Editing a nanobody against a bacterial winged helix domain

A lone histidine stands out among the serines, threonines and charged side chains of a helical surface on a bacterial winged helix DNA-binding domain-containing protein. This surface is the target of a nanobody of 113 residues.

Target sequence: MPDLNKIIHQPARLKIMAMLNAMPIDADVDFVYLRDELKMTDGNLGSHLTKLEDANYLKQKKTFVGKKPRTYIRLTSKGRSHFETHVTLLKEILG

Starting nanobody: DVQLVESGGGLVQPGGSLRLSCAASESIIKYYAMAWYRQGPGEQRELVAVINSDGDANYADSVKGRFTISRDNAKNMVYLLMSNLRPEDTAVYYCNRGLNRPWGQGTQVTVSS

Modelled complex:
Amino acid sequence: MPDLNKIIHQPARLKIMAMLNAMPIDADVDFVYLRDELKMTDGNLGSHLTKLEDANYLKQKKTFVGKKPRTYIRLTSKGRSHFETHVTLLKEILG
Amino acid sequence: DVQLVESGGGLVQPGGSLRLSCAASESIIKYYAMAWYRQGPGEQRELVAVINSDGDANYADSVKGRFTISRDNAKNMVYLLMSNLRPEDTAVYYCNRGLNRPWGQGTQVTVSS
């Protein structure tokens, strides 16, 4: 049985990666959009994004729109390919 | 819309080697996991190997130590080096992006004495 990616194989992080993988290459995703779609708190989403960013699966860009802070998330090539491998291996386990 | 074309199959004796190639029509494959699958006579298609964009690979237990997946992103190529081939490796081999993509024609590998 192949080893599953323990960083990705967590309910919240799996959902985050799935949503980001559905976006076009190089797409920036608004933190608030992601939070609202996943029905997560700011802190919970932020914590999971940090773990994924530490693994180099995504990058966060903090900026301002006017005077309001905005955070955008983008999937890296490493993140996209590791997520696809994870799903591929998971499908082999589930038969 | 990446097109993938498999080649390099053939007839080989047990213990022999083959190198399969997968040519992609566009340079975007460097962003994705790429995989080889195979389908033997009367069998379901099964995963053989998968390789990440950074070169990390995973193998089916039946081929570990005998097969090596590799990629050349500059040439838009994915390879499967098959060594110490056995009759049970006889199959049509398919290259694919690791998720829900149309299958190509594949390349036939036949291992027979």
């Amino acid at each position: 049985m192949p080893d599953l990616n323990k960083i990705i194989h967590q309910p919240a992080r799996l959902k985050i990666m799935a949503m980001l993988n559905a976006m076009p290459i190089d797409a920036d995703v608004d933190f608030v959009y992601l939070r609202d779609e996943l029905k997560m708190t700011d802190g919970n989403l932020g914590s999971h994004l940090t773990k994924l960013e530490d693994a180099n699966y995504l990058k966060q860009k903090k900026t301002f729109v006017g005077k309001k802070p905005r955070t955008y998330i983008r999937l890296t090539s490493k993140g996209r390919s590791h997520f696809e491998t994870h799903v591929t291996l998971l499908k082999e386990i589930l038969g | 819309d990446v097109q993938l074309v498999e080649s390099g199959g053939g007839l080989v004796q047990p213990g022999g080697s083959l190198r399969l190639s997968c040519a992609a029509s566009e340079s975007i494959i460097k962003y994705y996991a790429m995989a080889w699958y195979r389908q033997g006579p009367g069998e379901q298609r099964e995963l053989v190997a998968v390789i990440n964009s950074d070169g990390d690979a995973n193998y089916a237990d039946s081929v570990k130590g005998r097969f090596t997946i590799s990629r050349d992103n500059a040439k838009n190529m994915v390879y499967l080096l098959m060594s110490n081939l056995r009759p049970e490796d006889t199959a049509v081999y398919y290259c694919n992006r690791g998720l829900n993509r149309p299958w190509g024609q594949g390349t036939q590998v036949t291992v027979s004495s």

Every structure and outcome here is computed by modelling the interface, and none is measured. Numbering runs sequentially along each chain, without an antibody scheme.

The nanobody's three binding loops, CDR1 to CDR3, lie along the target's helix from Ser77 to Glu92, which carries that histidine, His82. CDR1 also reaches the target's loop residue Ile25. Edits are always in the nanobody, and each variant is compared with the baseline, the best design so far.

The first variant combines Tyr32Lys and Ala33Asn in CDR1 with Asn58His in CDR2. Tyr32 rests against the target's Ile25, Arg80 and Glu84, Ala33 touches Ser81 and Glu84, and Asn58 touches Leu89. This is a far poorer predicted binder, with no reliable placement on the target. Lysine may be repelled by Arg80, but the edits cannot be judged separately.

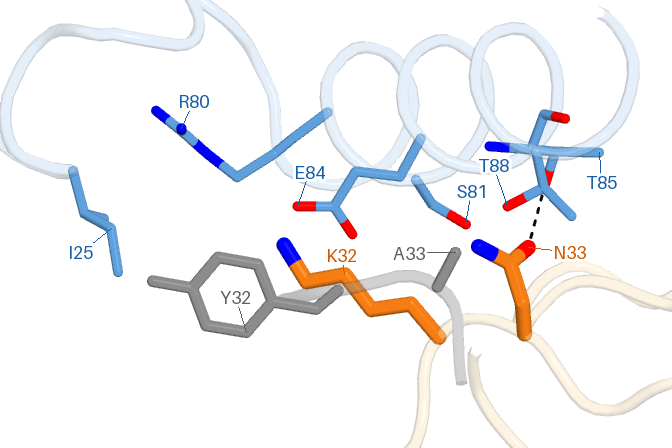
Ala33Asn and Tyr32Lys near Ile25, Arg80, Ser81 and Glu84, with old side chains gray, new ones orange and target residues blue. These views use one predicted model apiece and draw its polar contacts as dashes; the text goes by what most predictions agree on, which may be fewer bonds.

Gly98Val changes a CDR3 residue whose backbone hydrogen bonds to the target's Thr88. The variant is a better predicted binder and becomes the baseline. Valine gives up that bond and packs against Glu84, while the nanobody's Asp56 gains contact with His82 and Leu99 shifts from Glu84 toward Lys91. A side chain here probably covers surface that glycine leaves bare, and may also steady the loop.

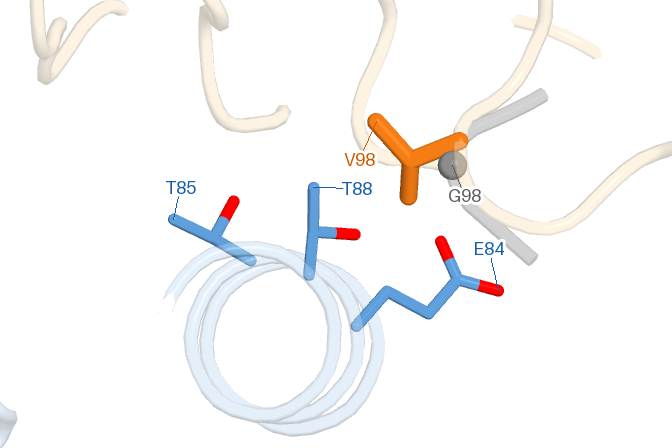
Gly98Val beside the target's Glu84, Thr85 and Thr88.

Ser53Thr adds a methyl group to a CDR2 residue that hydrogen bonds to the target's Ser81 and the backbone of Ser77. Predicted binding is about the same, and serine stays. Threonine preserves these bonds, as one might expect of a side chain that still has a hydroxyl.

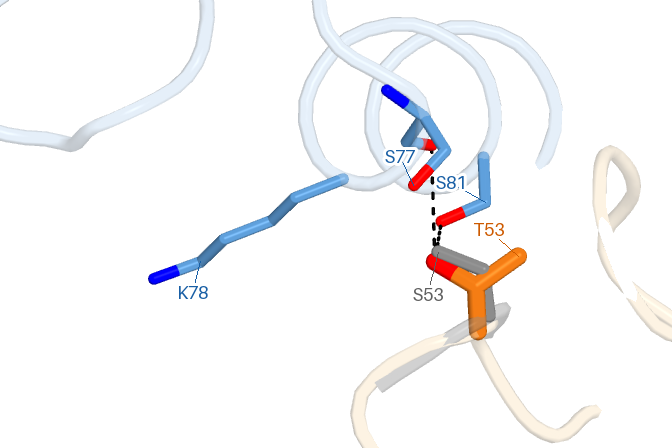
Ser53Thr with the target's Ser77, Lys78 and Ser81.

Lys30Asn alters a CDR1 residue with no lasting contact to the target. The variant is a comparable predicted binder and is not kept. Asparagine also stays clear of the target, which probably explains the indifference.

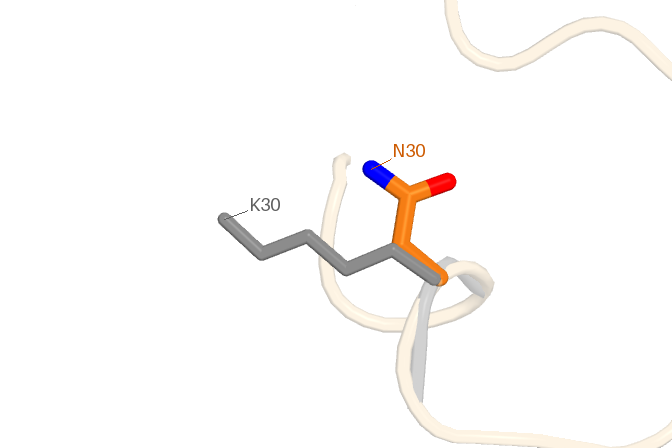
Lys30Asn, with no target residue near enough to draw.

Tyr32Asp, Asp56Glu and Leu99Arg come together. Tyr32 lies against the target's Ile25, Arg80 and Glu84, Asp56 against His82, and Leu99 against Val87, Thr88 and Lys91. The result is a much poorer predicted binder that the model cannot position with confidence. Aspartate near Glu84 and arginine near Lys91 could each bring like charges together, though neither is tested alone.

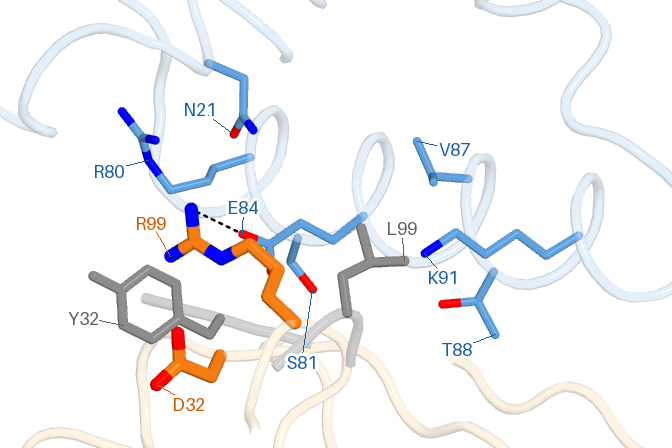
Leu99Arg and Tyr32Asp among the target's Arg80, Glu84, Val87, Thr88 and Lys91.

Another variant joins Tyr31Trp, Asn52Asp and Leu99Ile. Tyr31 touches the target's Ile25, Asn52 hydrogen bonds to His82 and Thr85, and Leu99 covers Val87, Thr88 and Lys91. Conservative as they look, the edits give a far poorer predicted binder with no dependable pose. One possible cause is that aspartate cannot donate hydrogen bonds as asparagine's amide does.

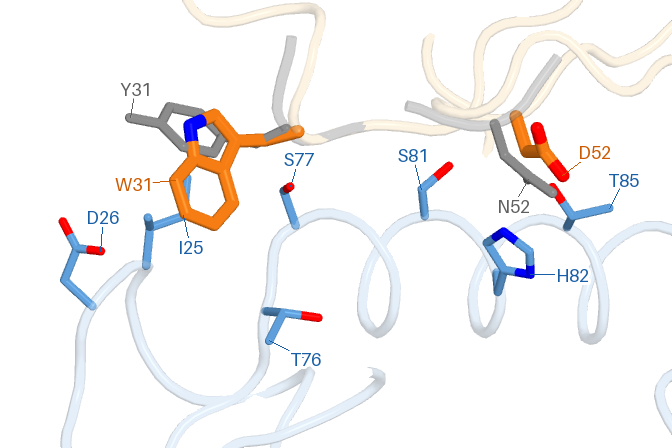
Tyr31Trp and Asn52Asp near the target's Ile25, Ser81, His82 and Thr85.

Ser53Asp and Asp54Glu are paired with Leu99Met. Ser53 bonds to the target's Ser77 and Ser81, Asp54 bonds to His82 beside Lys78, and Leu99 lies on Val87, Thr88 and Lys91. A much poorer predicted binder results, again without a trustworthy pose. Longer side chains may upset the close polar contacts of CDR2, although methionine could contribute too.

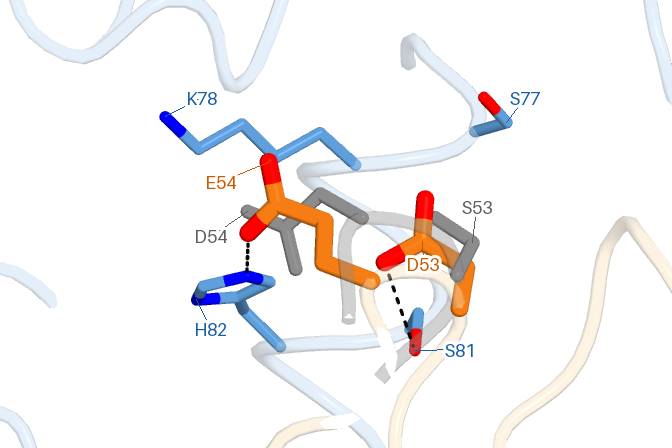
Ser53Asp and Asp54Glu facing the target's Ser77, Lys78, Ser81 and His82.

Val98Ala trims the side chain that rests on the target's Glu84. The variant is neither a better nor a poorer predicted binder, and valine remains. Alanine only grazes Glu84 and Thr88, so the earlier gain may owe more to replacing flexible glycine than to valine's bulk.

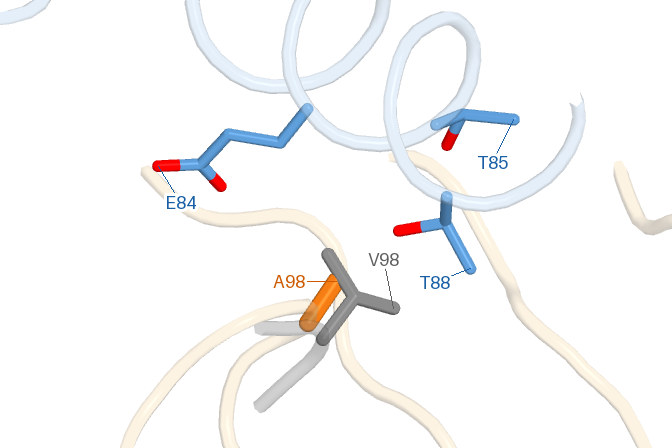
Val98Ala next to the target's Glu84, Thr85 and Thr88.

Tyr32His puts a smaller ring where tyrosine meets the target's Ile25, Arg80 and Glu84. This is a better predicted binder, and the edit is carried forward. Histidine packs against Glu84 and hydrogen bonds to it, while the nanobody's Arg97 loses its salt bridge to the same glutamate. A well placed donor on the ring apparently outweighs the contacts surrendered.

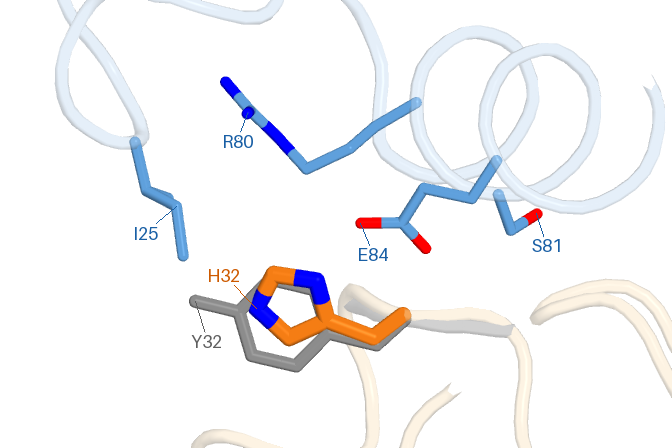
Tyr32His with the target's Ile25, Arg80, Ser81 and Glu84.

Asp54Ala removes the carboxylate that hydrogen bonds to the target's His82 and sits against Lys78. The variant is a far poorer predicted binder, and no convincing pose emerges. The loss is due to this edit alone, suggesting that an acid between histidine and lysine helps anchor CDR2.

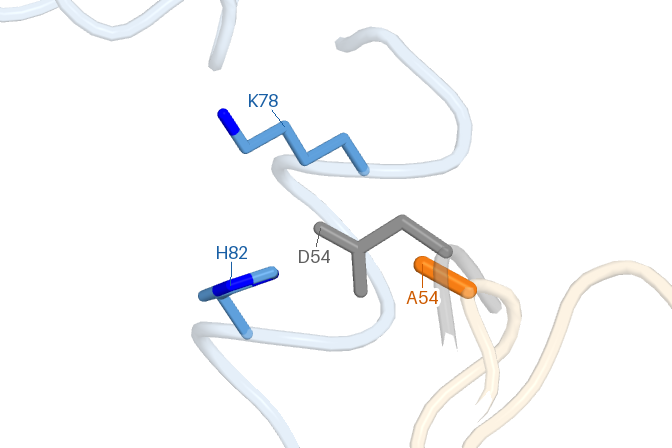
Asp54Ala opposite the target's Lys78 and His82.

Ala33Ser adds a hydroxyl to a residue that touches the target's Ser81 and bonds to Glu84 through its backbone. It makes a poorer predicted binder. Serine forms new hydrogen bonds to Ser81 and Thr85, but the nanobody's Ser53 loses its side-chain bond to Ser81, and Asn52 no longer packs there. The hydroxyl seems to compete with an existing network, so extra bonds bring no net benefit.

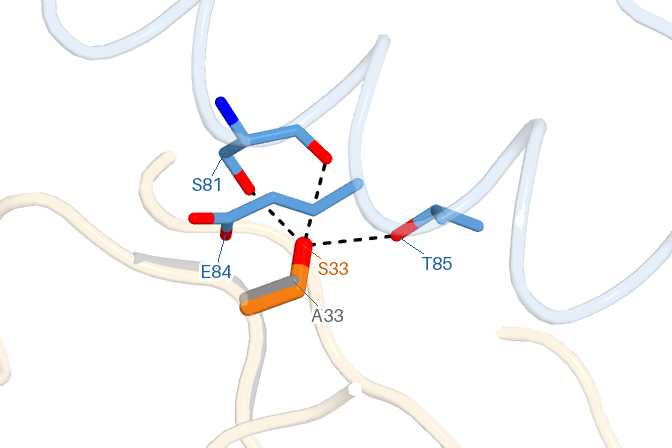
Ala33Ser beside the target's Ser81, Glu84 and Thr85.

Asp54Tyr places an aromatic ring where aspartate meets the target's Lys78 and His82. This is a much poorer predicted binder, with its placement left uncertain. As with alanine, the charge is gone, and neither ring nor hydroxyl appears able to stand in for the carboxylate.

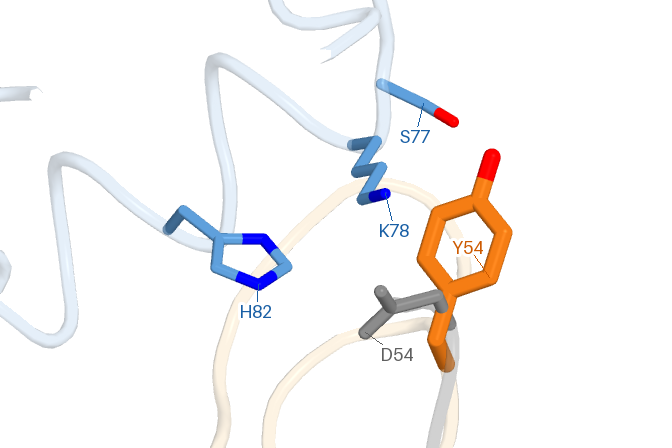
Asp54Tyr near the target's Ser77, Lys78 and His82.

Lys30Asn returns alongside Val98Leu and Arg101Gly. Val98 touches the target's Glu84, whereas Lys30 and Arg101 make no persistent contact. Together the edits yield a better predicted binder, and all three enter the baseline. Leucine packs on Thr88, Asn30 brushes Ser77, and Gly101 remains out of contact. Leucine's reach may help, as may a change in CDR3 shape or the lower positive charge. Lys30Asn alone made little difference earlier, but no edit can be given the credit.

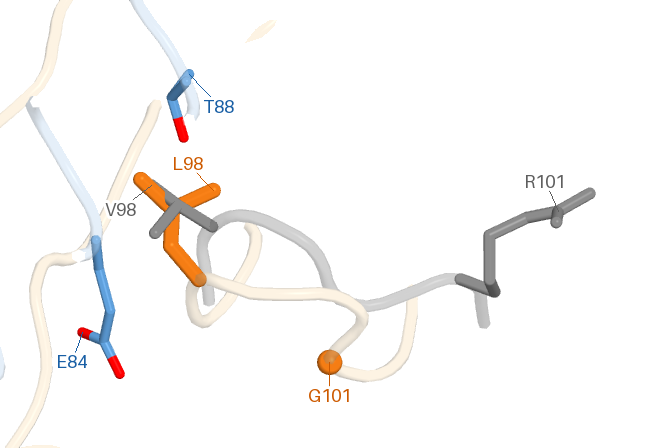
Val98Leu and Arg101Gly with the target's Glu84 and Thr88.

Val50Tyr, Asn52Gln and Ser53Ile all enlarge CDR2 residues. Val50 rests on the target's Thr85, Asn52 bonds to His82 and Thr85, and Ser53 bonds to Ser77 and Ser81. The variant is a far poorer predicted binder and cannot be placed reliably. Crowding and the missing serine hydroxyl are both plausible causes.

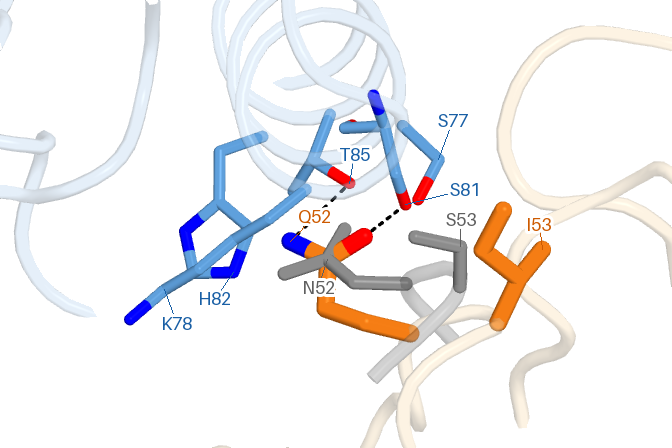
Asn52Gln and Ser53Ile facing the target's Ser77, Ser81, His82 and Thr85.

Val50Asp introduces an acid where valine packs against the target's Thr85. The outcome is a much poorer predicted binder with no settled pose. Burying a charge in place of a nonpolar contact is probably costly.

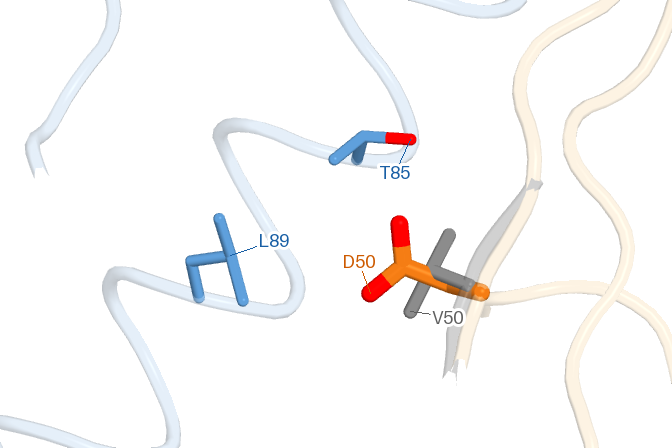
Val50Asp, laid onto the baseline pose, near the target's Thr85 and Leu89.

His32Tyr restores the original residue in place of the histidine bonded to the target's Glu84. This is a far poorer predicted binder, lacking a credible pose. The direction agrees with the earlier swap, but the contacts do not explain the size, since earlier designs docked with tyrosine. The intervening edits may have made histidine more important.

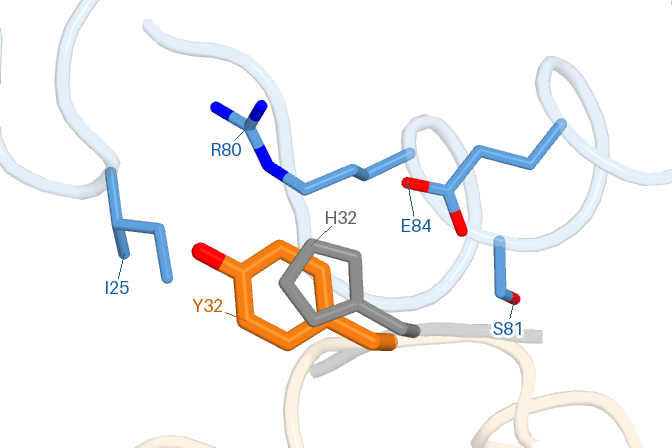
His32Tyr among the target's Ile25, Arg80, Ser81 and Glu84.

Leu99Glu changes the CDR3 leucine that now lies on the target's Glu84 and Val87. The variant is a poorer predicted binder. The new glutamate holds no steady contact, and the nanobody's Leu47 loses touch with Thr88. An acid probably suits neither the nonpolar valine nor the like-charged Glu84.

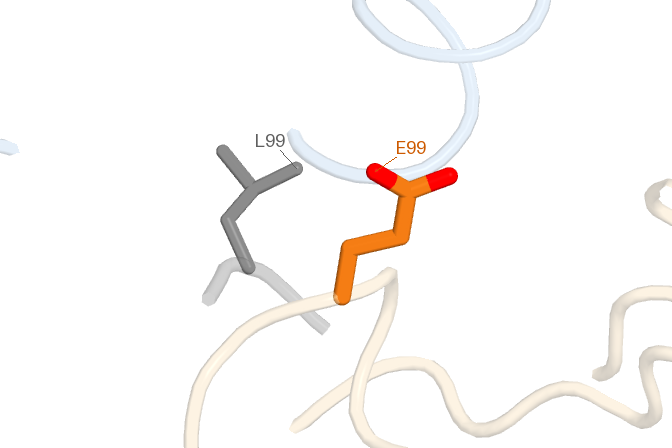
Leu99Glu, with the old binder laid onto the new pose and no target residue close enough to draw.

Ile28Leu, Tyr31Arg and Val50Glu are applied together. Ile28 and Tyr31 both touch the target's Ile25, and Val50 touches Thr85. They produce a much poorer predicted binder whose position is unresolved. An acid at position 50 could suffice, given the aspartate result, so little can be concluded about the CDR1 edits.

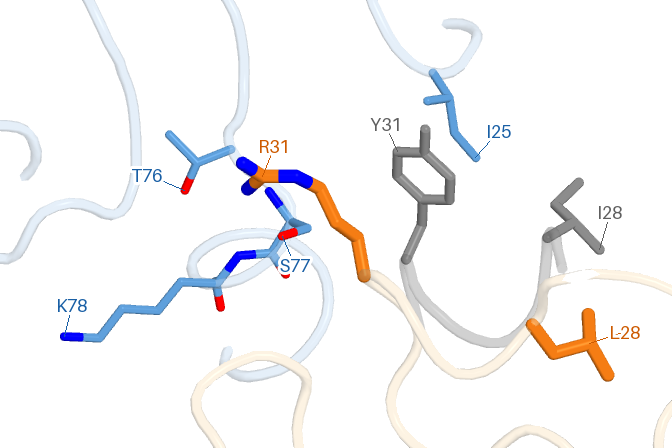
Tyr31Arg and Ile28Leu, laid onto the baseline pose, near the target's Ile25, Ser77 and Lys78.

His32Asn replaces the ring that packs on and bonds to the target's Glu84 with an amide. The variant is a far poorer predicted binder, without a clear pose. Asparagine can also donate a hydrogen bond, so histidine's reach, shape or capacity for positive charge probably matters as well.

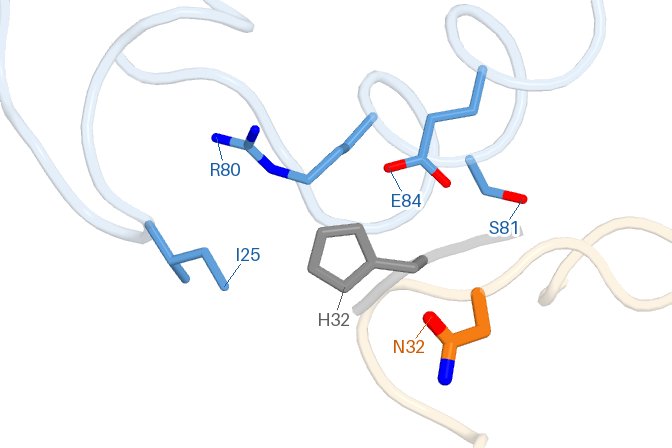
His32Asn with the target's Ile25, Arg80, Ser81 and Glu84.

The best design overall carries Lys30Asn, Tyr32His, Gly98Leu and Arg101Gly. It is a far better predicted binder than the starting nanobody, and its interface is modelled with confidence.

Final nanobody: DVQLVESGGGLVQPGGSLRLSCAASESIINYHAMAWYRQGPGEQRELVAVINSDGDANYADSVKGRFTISRDNAKNMVYLLMSNLRPEDTAVYYCNRLLNGPWGQGTQVTVSS

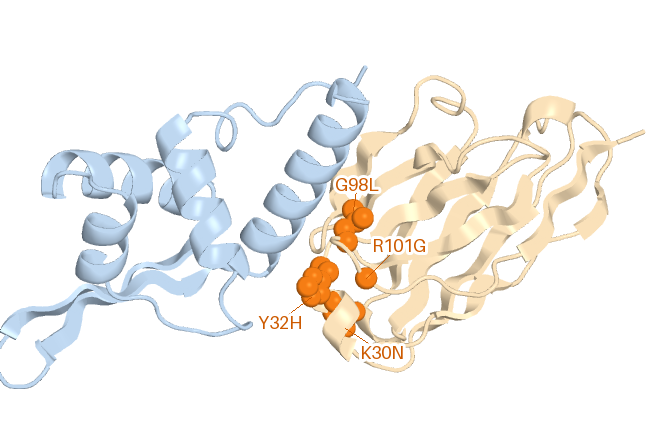
The final complex, with the target pale blue, the nanobody pale orange and side chains that differ from the start as orange spheres.

The predictions favor a binder that meets this helix with closely fitted polar groups. Histidine at nanobody position 32 serves the target's Glu84, and aspartate at 54 serves His82 and Lys78. Between them, a hydroxyl at 53, from serine or threonine, bonds to Ser77 and Ser81, while Asn52 bonds to His82 and Thr85, although that asparagine is never edited alone. Alanine at 33 leaves this network undisturbed.

Around these residues the predictions favor nonpolar side chains: valine at 50 on the target's Thr85, leucine at 99 on Val87, and an aliphatic residue at 98 near Glu84 and Thr88. They disfavor acids at 50 or 99, removal of the acid at 54, tyrosine or asparagine at 32, and a competing hydroxyl at 33.